Side-chain changes in a nanobody directed at a bacterial carrier domain

The surface that this nanobody covers is built from short stretches of helix and the loops beside them, where serine, asparagine and glutamine lie among hydrophobic side chains. It belongs to a bacterial carrier domain-containing protein. All structures and outcomes here are computed, so each verdict rests on a prediction rather than a measurement.

The target sequence is: MKKKELLIKLTTIFRDIMDDEDITLTDSTCADDIDEWDSLTNIQLIVAIEKEFGIKIKSGQIQSWNNVGEMVEDLLKELKDRN

The starting nanobody is: EVQLVESGGGVVQPGGSLRLSCAASGFSISYYPMYWYRQAAGIERELIASIIGFGITEYVDSVKGRFTISRDNSENTMYLQMNSLRAEDTGLYYCAKGPDDPPLGAYPFGGPVDVWGQGTLVTVSS

Residues are numbered sequentially along each chain, not by an antibody scheme. In the starting model, the binder's CDR2 sets Phe54 against target Trp37, Asn42, Trp65, Asn67 and Met71, with Ile56 and Glu58 reaching target Ser39. CDR1 lies over target Gln63 and Ser64, while CDR3 meets target Ser39, Ile43, Ile46, Ser59 and Gly60. Each variant changes the binder and is compared with the baseline, the best design so far, which only an improvement replaces.

With leucine in place of Gly53 and valine in place of Ile56, predicted affinity falls sharply. In the baseline, the Gly53 backbone hydrogen-bonds to target Gln63, and Ile56 rests against target Ala31, Trp37, Asp38, Ser39 and Asn42. The variant cannot be placed reliably on the target. Crowding at position 53 or reduced packing at 56 could be responsible.

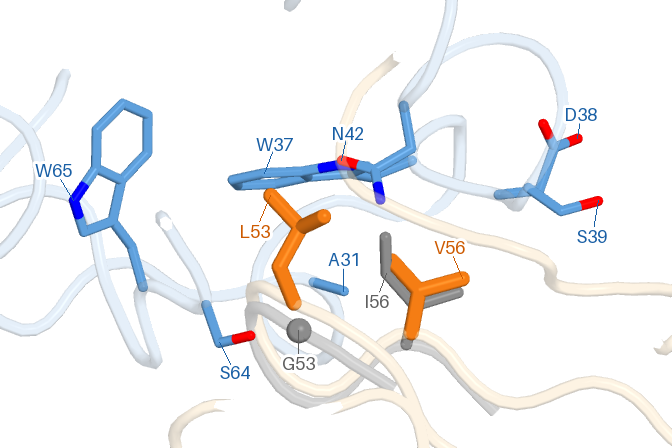
Leucine at 53 and valine at 56 are shown near target Ala31, Trp37, Asn42 and Trp65, with old side chains gray, new ones orange and target residues blue. Throughout, dashed lines are the polar contacts of just the one model drawn; the text follows the consensus of the predictions, so the two can differ.

Serine in place of Tyr31, together with glutamate in place of Asp101, gives a better predicted binder. Ser31 only grazes target Ser64, where the tyrosine packed. Glu101 keeps the hydrogen bonds to target Ser59 and the Gly60 backbone, and binder Pro102 now packs against Ser59. The longer acid may let the loop settle, although neither change is tested alone. Both enter the baseline.

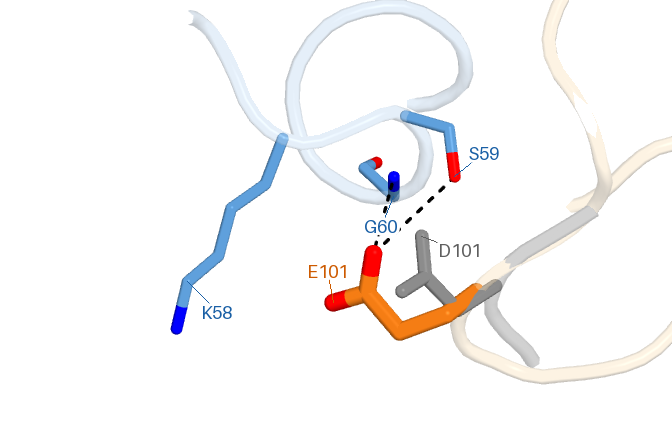
Glutamate in place of Asp101 is shown with target Lys58, Ser59 and Gly60.

Glycine in place of Pro102 lowers predicted affinity. The backbone still bonds to target Ser59, but the ring's packing against target Ser59 and Gln63 disappears, as do the hydrogen bonds of binder Glu101. New contacts from binder Ile52 and Pro108 do not compensate, perhaps because the loop is now too flexible.

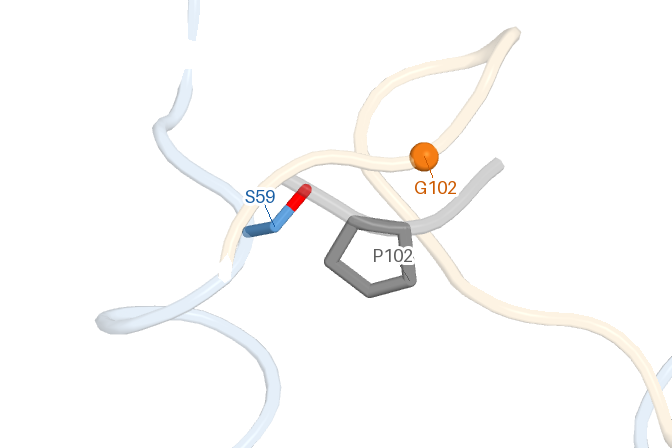
Glycine in place of Pro102 is shown beside target Ser59, with the old binder laid onto the new pose.

A variant with glutamate in place of Phe54 is expected to be a much weaker binder. The baseline phenylalanine makes backbone hydrogen bonds with target Ala31 and Trp65 and nestles among target Trp37, Trp65, Asn67 and Met71. With glutamate, no dependable binding arrangement emerges, plausibly because a charge cannot stand in for a ring in this largely nonpolar site.

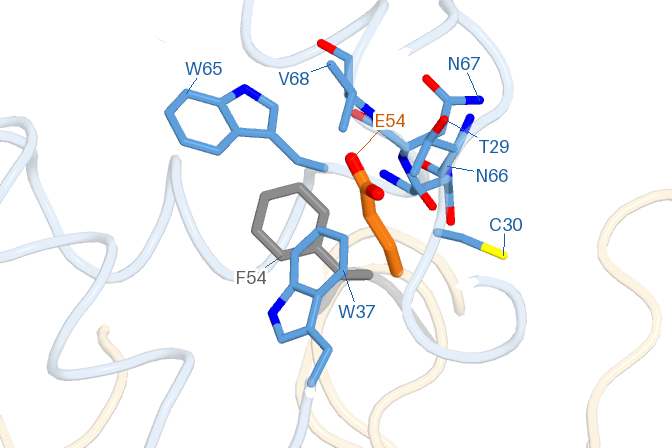
Glutamate in place of Phe54 is laid onto the earlier design's pose, near target Trp37, Trp65 and Asn67.

Valine in place of Leu104 makes a poorer predicted binder. Leucine reaches target Ile46, whereas valine, probably too short, holds no consistent contact. Binder Glu58 also loses its bond to the target Ser39 backbone, and framework Asn73 its bond to target Asn66.

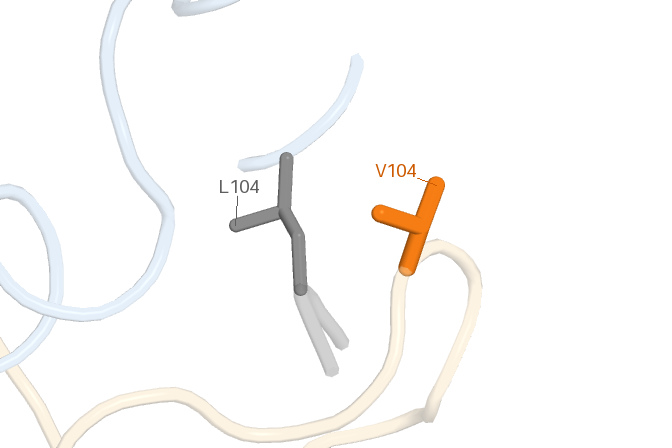
Valine in place of Leu104 is shown with the old binder laid onto the new pose and no target residue near enough to draw.

When threonine stands in place of Pro102, predicted affinity falls. The backbone bond to target Ser59 survives, but packing against target Ser59 and Gln63 does not. As with glycine, this suggests that the proline ring supplies a useful surface or stiffness.

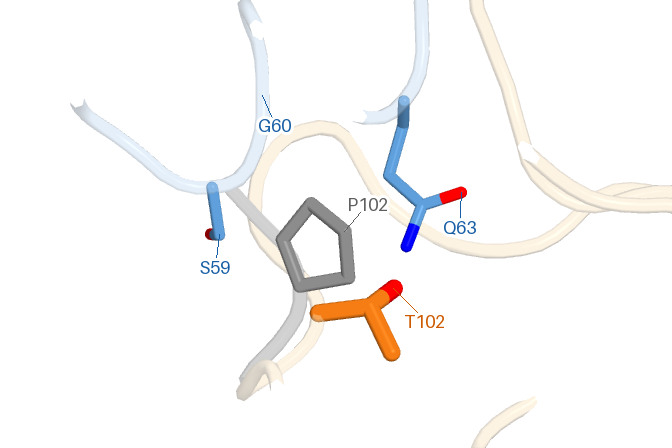
Threonine in place of Pro102 is shown with target Ser59, Gly60 and Gln63.

Isoleucine in place of Phe54 yields a far poorer predicted binder. The fit against target Trp37 and Trp65 gives way to an uncertain placement of the nanobody. Hydrophobicity alone seems insufficient, and a branched aliphatic group presumably cannot fill the space of a flat ring.

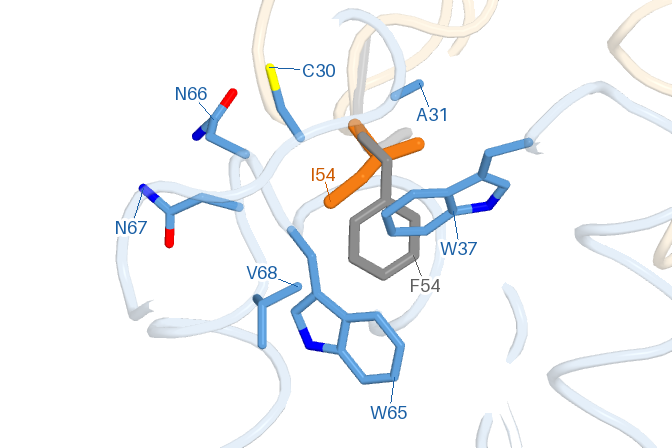
Isoleucine in place of Phe54 is shown with target Ala31, Trp37, Trp65 and Asn67.

With tryptophan in place of Ile56, predicted affinity drops steeply. Isoleucine fits against target Ala31, Asn42 and the stretch from Trp37 to Ser39, whereas the variant has no trustworthy pose. The indole is probably too large for that space.

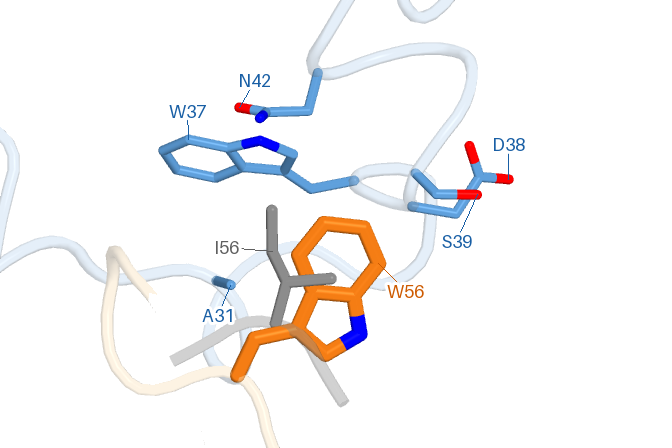
Tryptophan in place of Ile56 is shown with target Ala31, Trp37, Asp38, Ser39 and Asn42.

Proline in place of Ile52 and histidine in place of Phe54 are together expected to make a much weaker binder. In the baseline, Ile52 only brushes target Gln63, while Phe54 lies against the target tryptophans. The variant finds no convincing position. Proline may distort CDR2, or the smaller, more polar histidine may suit the site badly, and the two effects cannot be separated.

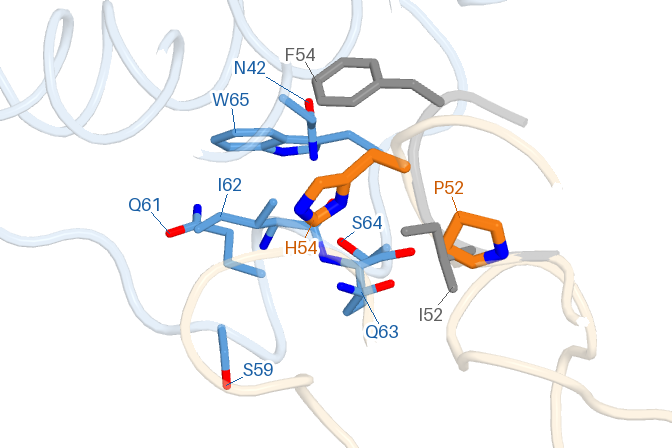
Proline at 52 and histidine at 54 are laid onto the earlier design's pose, near target Asn42, Gln63 and Trp65.

Aspartate in place of Glu58 leaves predicted affinity about level. Glutamate hydrogen-bonds to the side chain and backbone of target Ser39, which the shorter aspartate scarcely reaches. Those bonds therefore appear to contribute little. The baseline keeps Glu58.

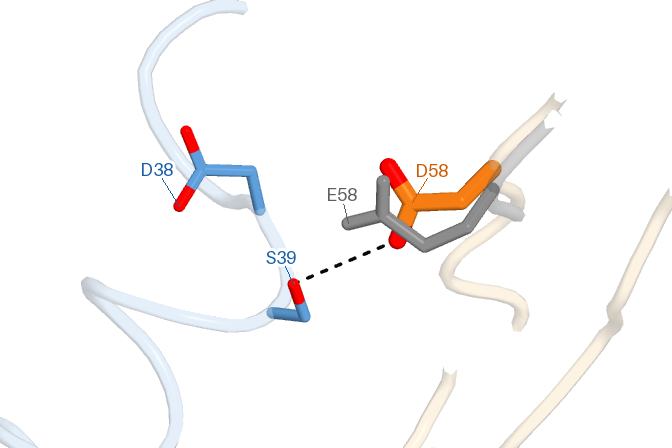
Aspartate in place of Glu58 is shown with target Asp38 and Ser39.

Lysine in place of Glu58 produces a far poorer predicted binder. It abandons target Ser39 without finding another lasting partner, and binder Pro102 stops packing against target Ser59. Since aspartate gives up the Ser39 bonds harmlessly, the reversed charge may be the cause, though the contacts do not show how.

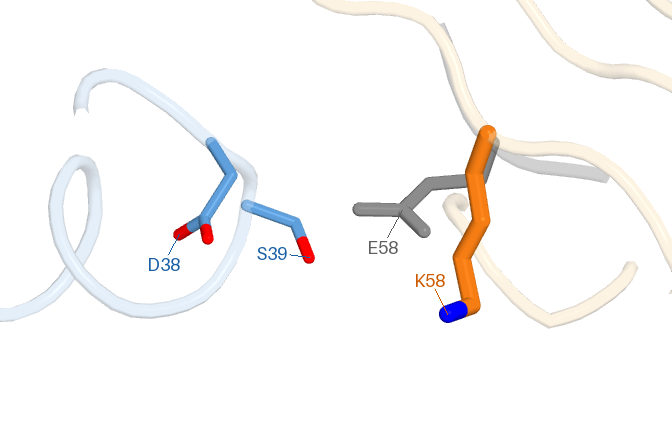
Lysine in place of Glu58 is shown with target Asp38 and Ser39.

With phenylalanine in place of Ser30 and asparagine in place of Leu104, predicted affinity falls a long way. Phe30 packs against target Asn66, which serine only skimmed, but Asn104 exchanges packing on target Ile46 for glancing contacts. Binder Ile56 and Glu58 cease to pack on target Ser39, although Ile52 begins to. A polar amide beside the target's isoleucines is a plausible liability, but Phe30 may contribute too.

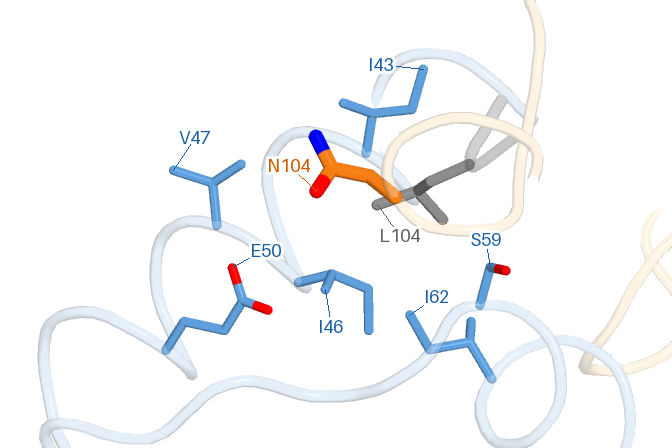
Asparagine in place of Leu104 is shown with target Ile43, Ile46, Glu50 and Ile62.

The variant with tyrosine in place of Pro33 and phenylalanine in place of Pro102 is expected to be a weaker binder. Both new residues lie against target Gln63, which gains backbone hydrogen bonds from binder Tyr33, Pro99 and Asp100 while losing that from Gly53. Position 102 no longer packs against target Ser59. Added hydrogen bonds evidently do not guarantee a better prediction.

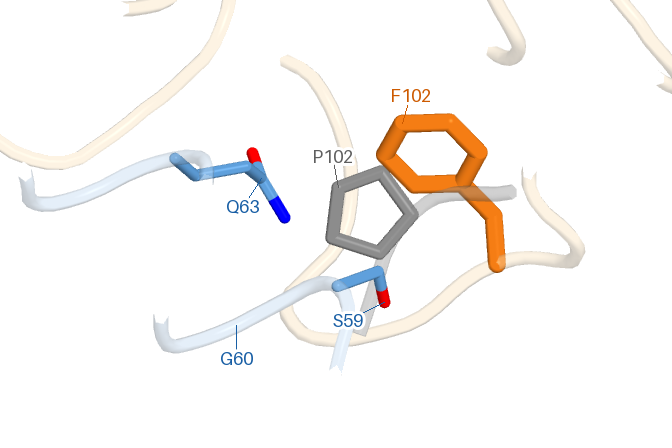
Phenylalanine in place of Pro102 is shown with target Ser59, Gly60 and Gln63.

Leucine in place of Ile56 reduces predicted affinity. It touches the same target residues as isoleucine, and binder Tyr107 gains packing on target Gln63, so the contacts do not explain the loss. The site may prefer the branching of isoleucine.

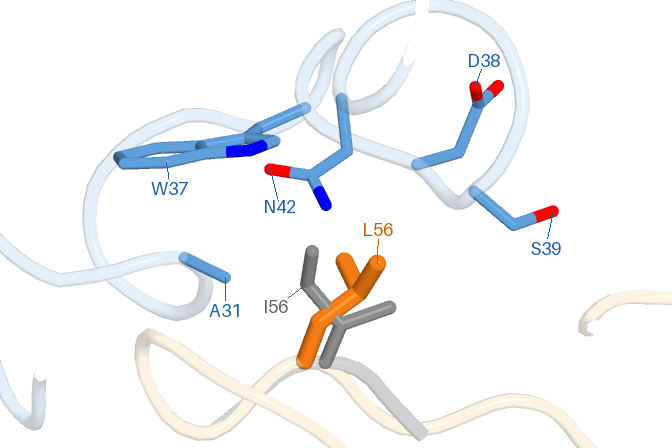
Leucine in place of Ile56 is shown with target Ala31, Trp37, Asp38, Ser39 and Asn42.

With phenylalanine in place of Gly105, predicted affinity is essentially unchanged. The ring rests on target Ile43, which glycine hardly meets, but the added hydrophobic contact brings no net benefit. The change is not carried forward.

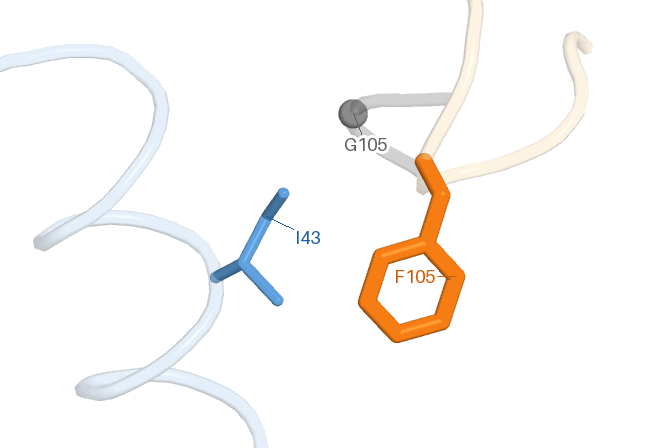
Phenylalanine in place of Gly105 is shown beside target Ile43.

With serine in place of Gly105, predicted affinity rises. Serine itself merely trades a faint contact with target Ile43 for faint ones with target Ser39 and Gln63. However, the backbones of binder Pro103 and Leu104 now hydrogen-bond to Gln63, and Leu104 packs against target Ser59. A reshaped CDR3 seems to outweigh the bonds lost from binder Glu58 to the Ser39 backbone and from binder Asn73 to target Asn66. Ser105 joins the baseline.

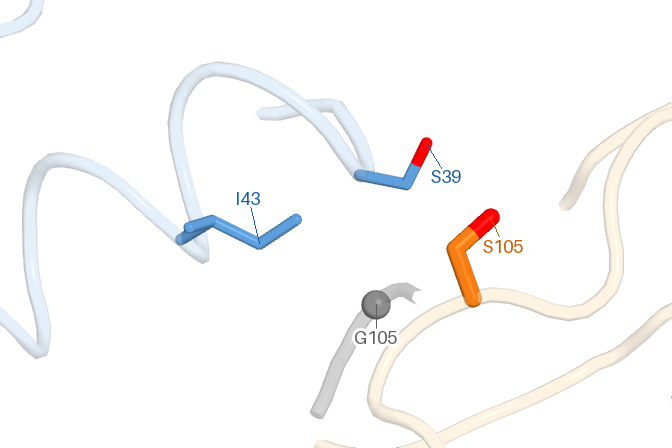
Serine in place of Gly105 is shown with target Ser39 and Ile43.

Aspartate in place of Pro102 gives a much poorer predicted binder. Its backbone still bonds to target Ser59, but the proline's packing and the hydrogen bonds of binder Glu101 are lost. Binder Glu58 also sits close to the like charge of target Asp38. Removing the ring and putting two acids side by side may unsettle the loop.

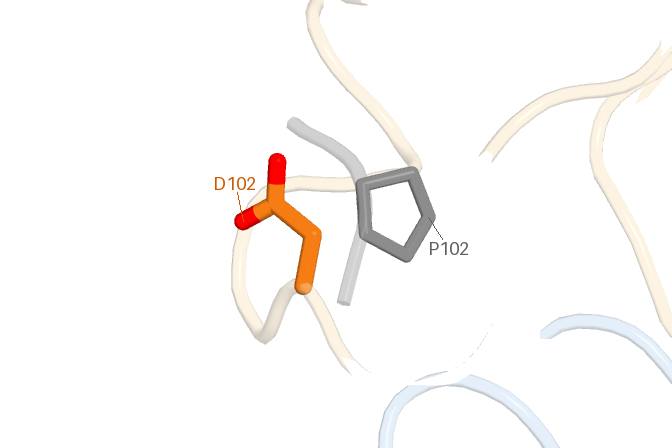
Aspartate in place of Pro102 is shown with the old binder laid onto the new pose and no target residue within drawing range.

Combining glycine in place of Pro102 with phenylalanine in place of Leu104 is expected to make a far weaker binder. Baseline Leu104 fits among target Ile43, Ser59, Ile62 and Gln63, whereas phenylalanine only grazes Ile43. Binder positions 101 to 104 all lose their hydrogen bonds to the target. Glycine alone is unfavorable on an earlier baseline, so the share due to phenylalanine is uncertain.

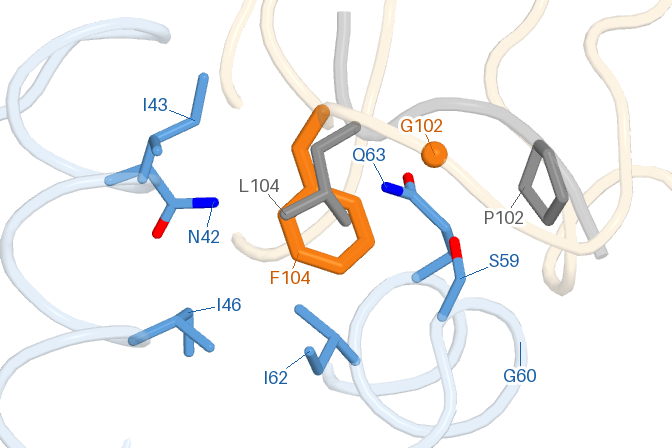
Glycine at 102 and phenylalanine at 104 are shown with target Ile43, Ser59, Ile62 and Gln63.

The best design overall carries Ser31, Glu101 and Ser105. It is a far better predicted binder than the starting nanobody, and its interface is modelled with confidence.

Its sequence is: EVQLVESGGGVVQPGGSLRLSCAASGFSISSYPMYWYRQAAGIERELIASIIGFGITEYVDSVKGRFTISRDNSENTMYLQMNSLRAEDTGLYYCAKGPDEPPLSAYPFGGPVDVWGQGTLVTVSS

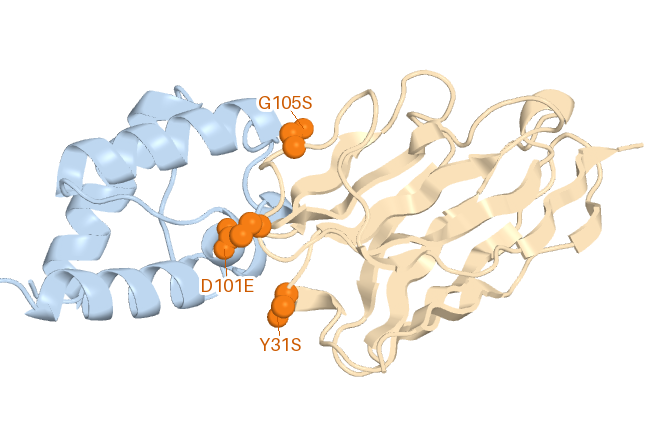
The whole final complex is shown with the target pale blue, the binder pale orange and side chains that differ from the start as orange spheres.

Against this target, the predictions favor an interface carried by CDR2 and CDR3. In CDR2, they favor phenylalanine at 54 against target Trp37 and Trp65, and isoleucine at 56, where even leucine is poorer. Position 58 accepts either acid. In CDR3, they favor an acid at 101 bonded to target Ser59 and Gly60, proline at 102, leucine at 104 against the target's isoleucines, and serine at 105, with which the loop backbone engages target Gln63. They weigh against a charged or aliphatic residue at 54, a bulky ring at 56, lysine at 58, a shorter side chain at 104 and every tested replacement of Pro102.